Biochemist: The target is a response regulator transcription factor from Pseudomonadota, possibly just one domain of it: MCDPSLSPCLIGIVDDERAVRRGLSNLLKSAGYRTECFASGEALLESGPREGIAILILDIKLGGLDGFEVQRRLADSGTCMPVIFVSSYGDEAVRKRAMDAGAFAFRSKPIDVDALLDDIETILEARRSAG

The starting binder is a nanobody: QVQLVESGGGLVQPGGSLRLSCAASGFNIRYYPVNWYRQVPGQGLEWVTSISYDGYTTYADSVKGRFTVSRDNPKSTVSLQMNSLKPEDTGVYYCMAGLGFPGSPEHWGQGTQVTVSS

The two are predicted to dock like this:
Amino acid sequence: MCDPSLSPCLIGIVDDERAVRRGLSNLLKSAGYRTECFASGEALLESGPREGIAILILDIKLGGLDGFEVQRRLADSGTCMPVIFVSSYGDEAVRKRAMDAGAFAFRSKPIDVDALLDDIETILEARRSAG
Amino acid sequence: QVQLVESGGGLVQPGGSLRLSCAASGFNIRYYPVNWYRQVPGQGLEWVTSISYDGYTTYADSVKGRFTVSRDNPKSTVSLQMNSLKPEDTGVYYCMAGLGFPGSPEHWGQGTQVTVSS
Repeated sequence: MCDPSLSPCLIGIVDDERAVRRGLSNLLKSAGYRTECFASGEALLESGPREGIAILILDIKLGGLDGFEVQRRLADSGTCMPVIFVSSYGDEAVRKRAMDAGAFAFRSKPIDVDALLDDIETILEARRSAG
Repeated sequence: QVQLVESGGGLVQPGGSLRLSCAASGFNIRYYPVNWYRQVPGQGLEWVTSISYDGYTTYADSVKGRFTVSRDNPKSTVSLQMNSLKPEDTGVYYCMAGLGFPGSPEHWGQGTQVTVSS
């Protein structure tokens, strides 16, 4: 179980926009997390096992495989972590699809920092409650 | 002791309504998405509805427009309002609080019977 008092939790970030990746990474590092960034879904899938990615922040609109396809391939491979989808388009159909696919949360860009941090802390609290 | 307990089931005529409740004790339900499933006679478990930790709801096509899920985190409960009930809604209804991925914590209730029959 990921515990910040033992070592910082690793959060994966998949977004094809460099400014978004840098902004999210800096934000999460300042909040006490480690981050690993991927410019594409393919880069994430090709990296092999990434020990300890506790949470994945996954952009839906990517230049190659879209975020839904990335999540599907992770699930098919047995790789399991909660996913927070992000999208420049916050229309309800996209949000519904994300939540139906089992996402923990869906956030529109520009990302509400407090909501994102609350999503992360809520996942970690649920894991602590399990024991 | 960690528990989820469903209540509110019963016998109702077609077109009727029931309100199910799922009460959590021993853990804080506010951190969990909650799902309702049903065991229909002769079938496996069928997903019915979900509510995220921050209140976003999704529904199976078979119940859209008839069922409404809601949460009351201070009371540590989730409710399922079931309207316009049909015989095919008959089954044992379970609530589950869990993150929904393998290896994650899941807390299941023991179920409550809903019977829709004339």

How does it sit?

Structural biologist: It has no convincing placement on the target. All the structures and outcomes we discuss are computed predictions, not measurements. Numbering runs sequentially along each chain, with no antibody scheme, and mutations are always in the binder.

Biochemist: One variant combines P33F in CDR1 with F101W in CDR3, neither position having known contacts. Would it bind any differently from the start?

Structural biologist: No, essentially no differently in the prediction. The larger rings still leave it without a settled position, so we keep the start.

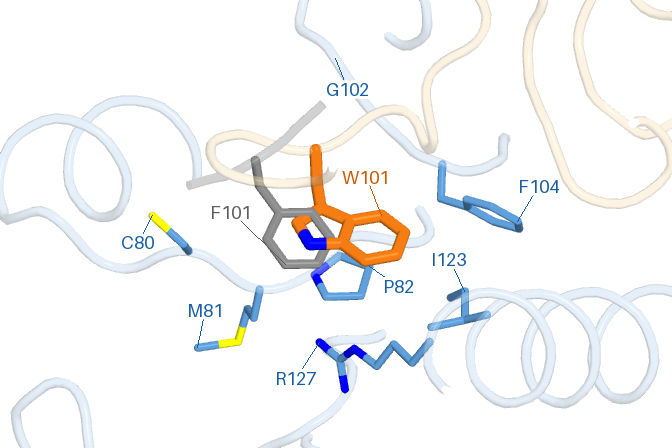
F101W near target C80, M81 and P82, with the old side chain gray, the new one orange and target residues blue. Each close-up shows one of several predicted models, with close polar atoms joined by dashes; only those that persist from model to model count as bonds in the text.

Biochemist: Take Y32N in CDR1 with Y53N in CDR2, again with no contacts to go on. Does this variant hold the target more tightly?

Structural biologist: Seemingly not; its predicted grip loosens. Trading aromatic rings for small amides may remove useful packing surface, but no reliable pose emerges to show that. The start stays.

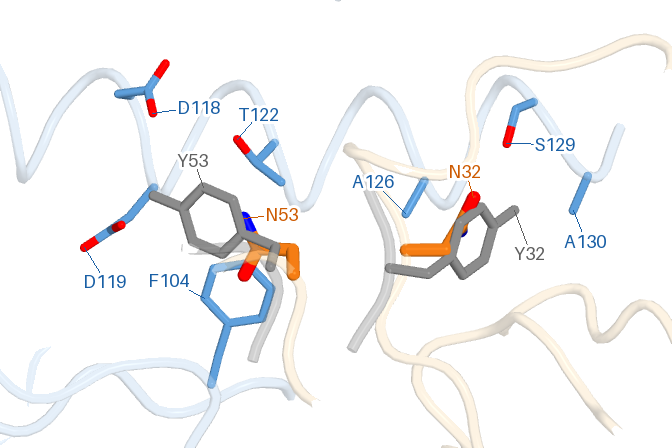
Y53N and Y32N with target F104, D119, T122 and A126.

Biochemist: Y32F removes only the hydroxyl from that unplaced tyrosine. Does it help or hurt?

Structural biologist: It helps predicted binding and becomes the current lead. The binder now has a credible pose, with F32 against A126 and S129 on the target's C-terminal helix. A ring plausibly suits the small alanine side chain, though the contacts don't explain why the hydroxyl matters here.

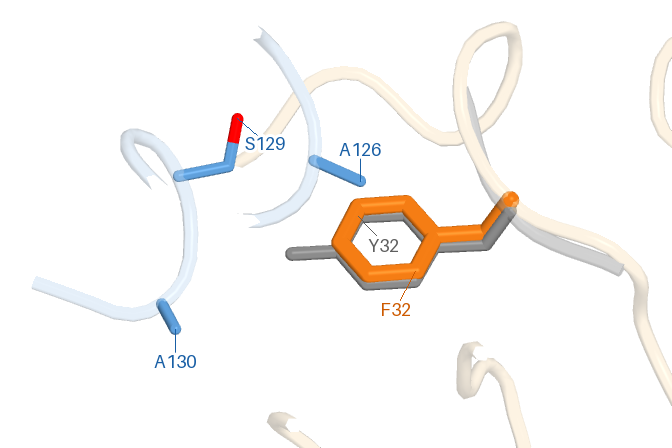
Y32F with target A126, S129 and A130.

Biochemist: In CDR3, S104 has no lasting contact and P105 rests on target A130. Do S104P and P105D make it bind better?

Structural biologist: Yes, predicted binding goes up, and both join the current lead. Binder P104 meets target C80, and D105 forms a salt bridge with target R127. The pose shifts, bringing binder P33 onto target F104 and framework W47 onto target K96 and D100. Binder F32 leaves target S129, and Y56 leaves target E92 and M99. Charge pairing and a stiffer loop could each contribute, but I can't separate them.

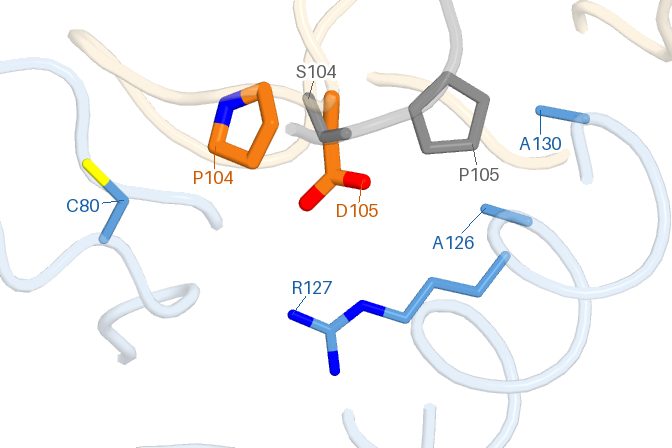
P105D and S104P with target C80, R127 and A130.

Biochemist: Binder F32 lies on target A126, and P33 on target F104. Would F32W with P33V change binding relative to the current lead?

Structural biologist: Yes, it is predicted to bind more weakly, so both are dropped. W32 keeps target A126 and reaches A130, while V33 stays on target F104. The indole may be awkwardly large, but these contacts don't reveal which mutation costs affinity.

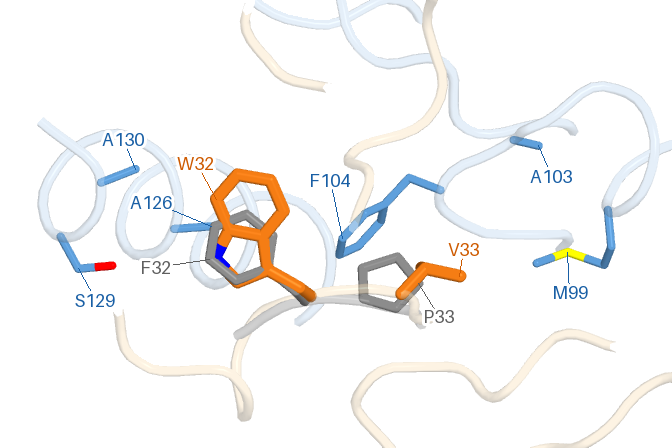
F32W and P33V with target F104, A126 and A130.

Biochemist: Binder Y53 packs against target F104, D119 and T122, and hydrogen-bonds to D119, including its backbone. Does the Y53I variant hold on more tightly?

Structural biologist: Seemingly not; its predicted grip loosens drastically, and it no longer docks convincingly. Isoleucine has neither the flat ring nor the hydroxyl, and this partly hydrophobic, partly polar spot probably uses both. We keep Y53.

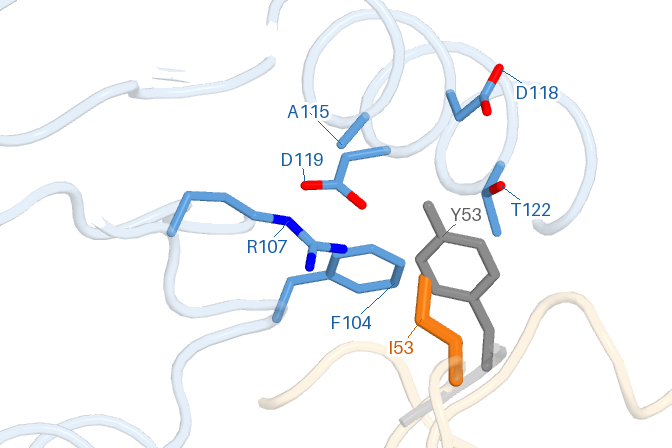
Y53I with target F104, D119 and T122.

Biochemist: L99 in CDR3 sits among target P82, F104, A126 and R127. Does L99M help or hurt?

Structural biologist: It hurts, according to the prediction. The methionine exchanges target R127 for I123, and the loop rearranges. Binder F101 gains target Q71, A75 and C80 but loses its backbone hydrogen bond to target G102, while binder P102 and P104 leave target A75 and C80, respectively. Branched leucine may seat the loop better than a flexible chain does, so it stays.

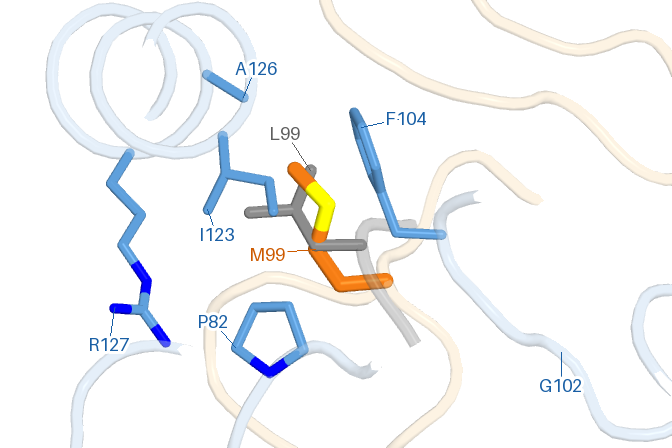
L99M with target P82, F104, I123, A126 and R127.

Biochemist: Binder D54 makes a salt bridge with target R107, and T58 touches target R95, K96 and M99. Do D54N and T58K improve binding?

Structural biologist: No, predicted binding is far worse, with no dependable pose, and neither is kept. Asparagine gives up the charge that pairs with R107, while lysine would bring positive charge toward R95 and K96. Either could be responsible.

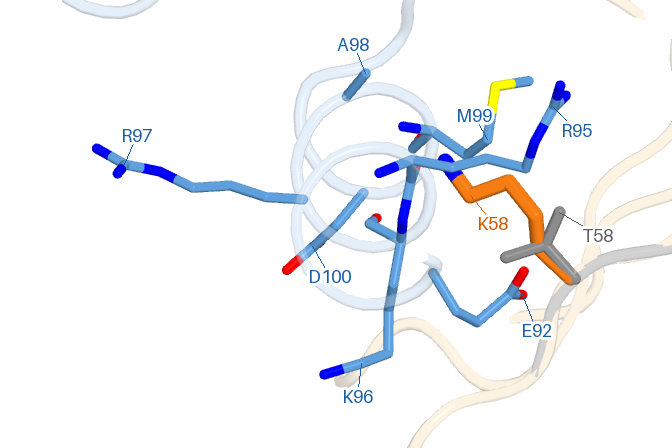
T58K laid onto the earlier design's pose, with target R95, K96 and M99.

Biochemist: Y31 in CDR1 lies along target T122, E125 and A126. Would Y31T bind any differently?

Structural biologist: Yes, more weakly in the model, so Y31 remains. Threonine touches the same residues, and binder R30 even gains a salt bridge to target E125. My inference is that the small side chain covers the helix less fully than the ring.

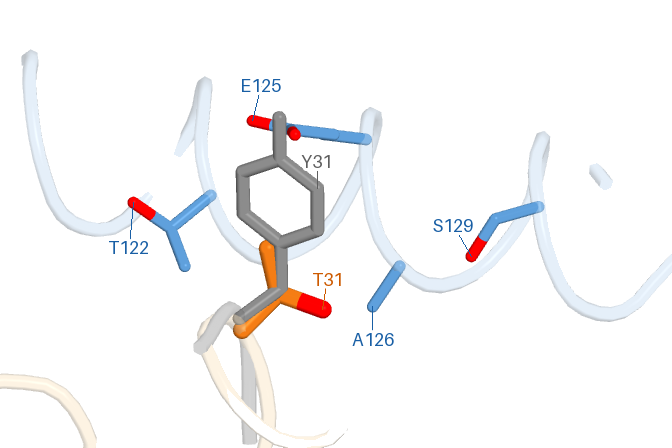
Y31T with target T122, E125 and A126.

Biochemist: Back to F32 on target A126 and P33 on target F104. Does a variant with F32Y and P33I grip more tightly?

Structural biologist: Seemingly not; its predicted grip stays similar, and the current lead stands. Both contacts persist, and Y32 adds a hydrogen bond to A126's backbone. Binder Y56 gains target E92, K96 and M99, while W47 loses target K96 and D100, and T58 loses K96. Those gains and losses may cancel.

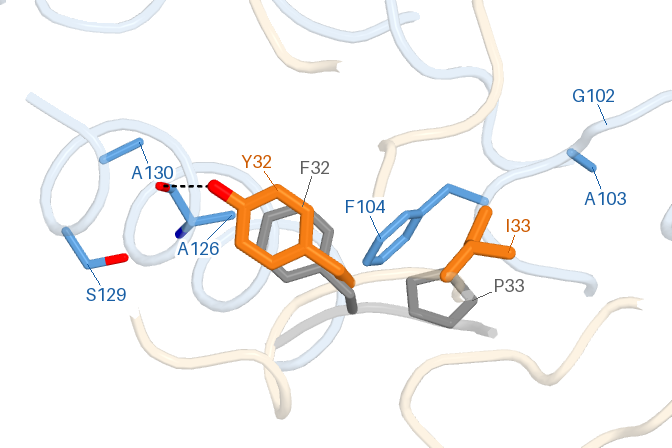
F32Y and P33I with target F104 and A126.

Biochemist: Binder N28 only grazes target S129, while T58 meets target R95, K96 and M99. Do N28T and T58N help or hurt?

Structural biologist: Together they hurt predicted binding, so neither carries forward. T28 remains peripheral. N58 keeps target K96 and hydrogen-bonds to D100, but gives up R95 and M99. Binder Y56 and F101 gain packing, yet W47 leaves target K96 and D100, and F101 loses its backbone bond to target G102. The new hydrogen bond may not repay those losses, though I can't exclude an effect of N28T.

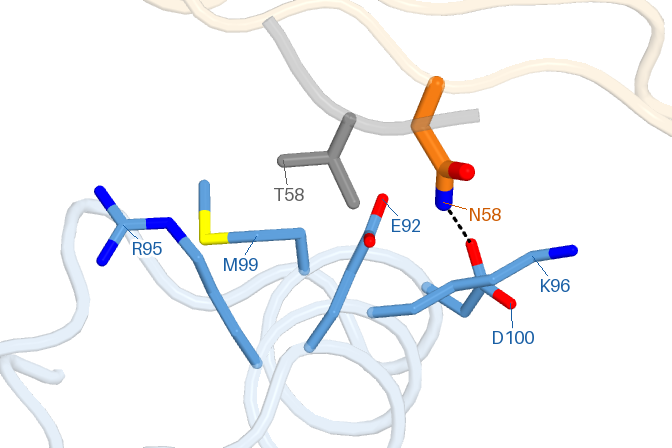
T58N with target R95, K96, M99 and D100.

Biochemist: Does F32Y alone, at the contact with target A126, make it bind better?

Structural biologist: No, predicted binding stays about the same, and we keep F32. Tyrosine still rests on A126, although binder L99 loses target R127 and P104 loses target C80. Either ring seems acceptable now, so the earlier benefit of removing the hydroxyl apparently depends on the rest of the binder.

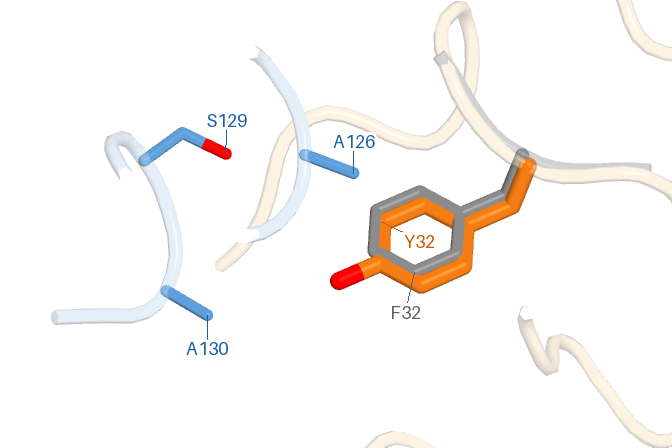
F32Y with target A126, S129 and A130.

Biochemist: G26 in CDR1 just brushes target S129, and P33 contacts target F104. Would G26T with P33I bind differently from the current lead?

Structural biologist: Yes, more strongly by prediction, and this becomes the current lead. T26 hardly reaches S129, and I33 sits on F104. Binder Y56 gains target E92, K96 and M99 as W47 and T58 give up contacts on that helix. The other P33I variant shows the same exchange without a benefit, so it doesn't explain the improvement. Threonine might restrain CDR1, but neither mutation is tested alone.

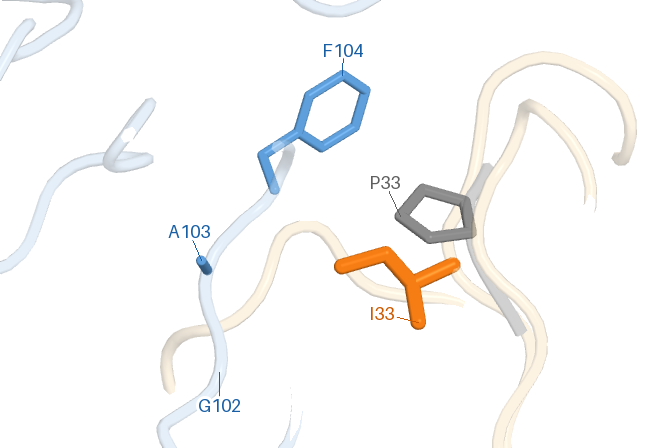
P33I with target G102, A103 and F104.

Biochemist: F32 still rests on target A126. Does the F32I variant hold on more tightly?

Structural biologist: Seemingly not; its predicted grip weakens sharply and the pose becomes unreliable. F32 stays. Since tyrosine can substitute, the position probably needs a flat ring of about that size, rather than just any hydrophobic group.

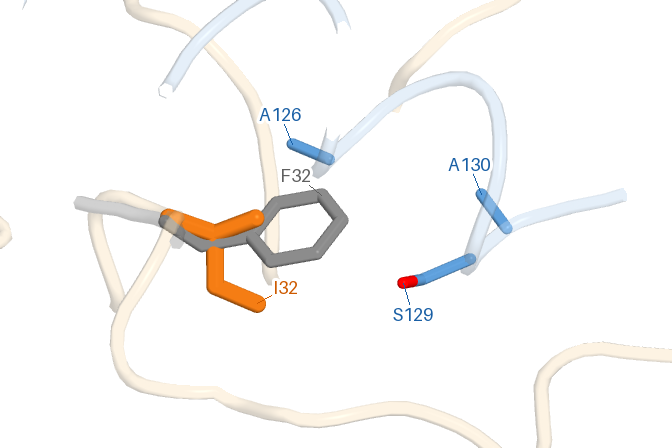
F32I with target A126, S129 and A130.

Biochemist: Binder Y56 hydrogen-bonds to target E92 and packs against E92, R95, K96 and M99. G100 in CDR3 has only marginal contact with target G102. Do Y56R and G100E help or hurt?

Structural biologist: They hurt predicted binding badly, leaving no trustworthy pose, and both are dropped. Arginine replaces the ring with a positive charge near R95 and K96, while glutamate might crowd or distort CDR3. Their effects can't be separated.

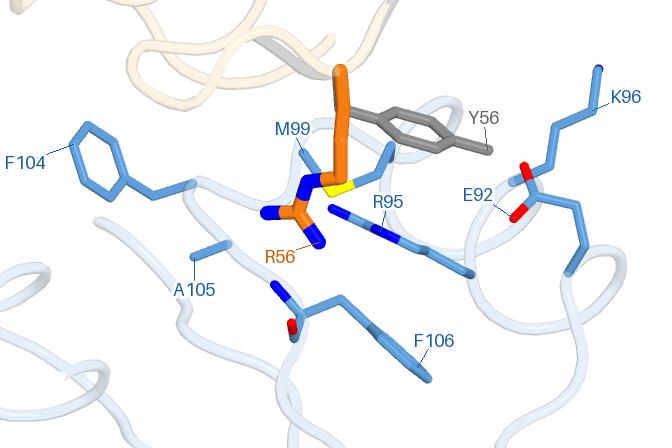
Y56R laid onto the earlier design's pose, with target E92, R95, K96 and M99.

Biochemist: Which design comes out best overall?

Structural biologist: The one carrying G26T, Y32F, P33I, S104P and P105D. It has a confident modelled interface and is predicted to bind far better than the start: QVQLVESGGGLVQPGGSLRLSCAASTFNIRYFIVNWYRQVPGQGLEWVTSISYDGYTTYADSVKGRFTVSRDNPKSTVSLQMNSLKPEDTGVYYCMAGLGFPGPDEHWGQGTQVTVSS

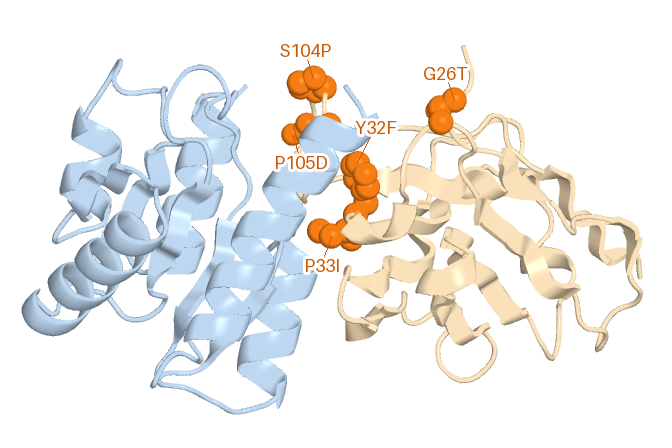
The whole final complex, with the target pale blue, the binder pale orange and side chains that differ from the start as orange spheres.

Biochemist: So what does this target want from a binder?

Structural biologist: The predictions favor aromatic side chains along its C-terminal helix: binder Y31 over T122, E125 and A126, phenylalanine or tyrosine at 32 on A126, and F27 against S129 and A130. Target F104 is surrounded by binder I33, L99 and Y53, with Y53 also hydrogen-bonding to target D119. Binder Y56 covers the helix bearing E92 and M99, and F101 covers the target loop from C80 to P82. Acidic binder residues meet the target's arginines, D54 pairing with R107 and D105 with R127, though neither is tested alone.

The predictions argue against threonine at 31, isoleucine at 32 or 53, and methionine at 99. On the weaker evidence of paired mutations, they also discourage neutralizing D54 or placing positive charge at 56 or 58, near target R95 and K96.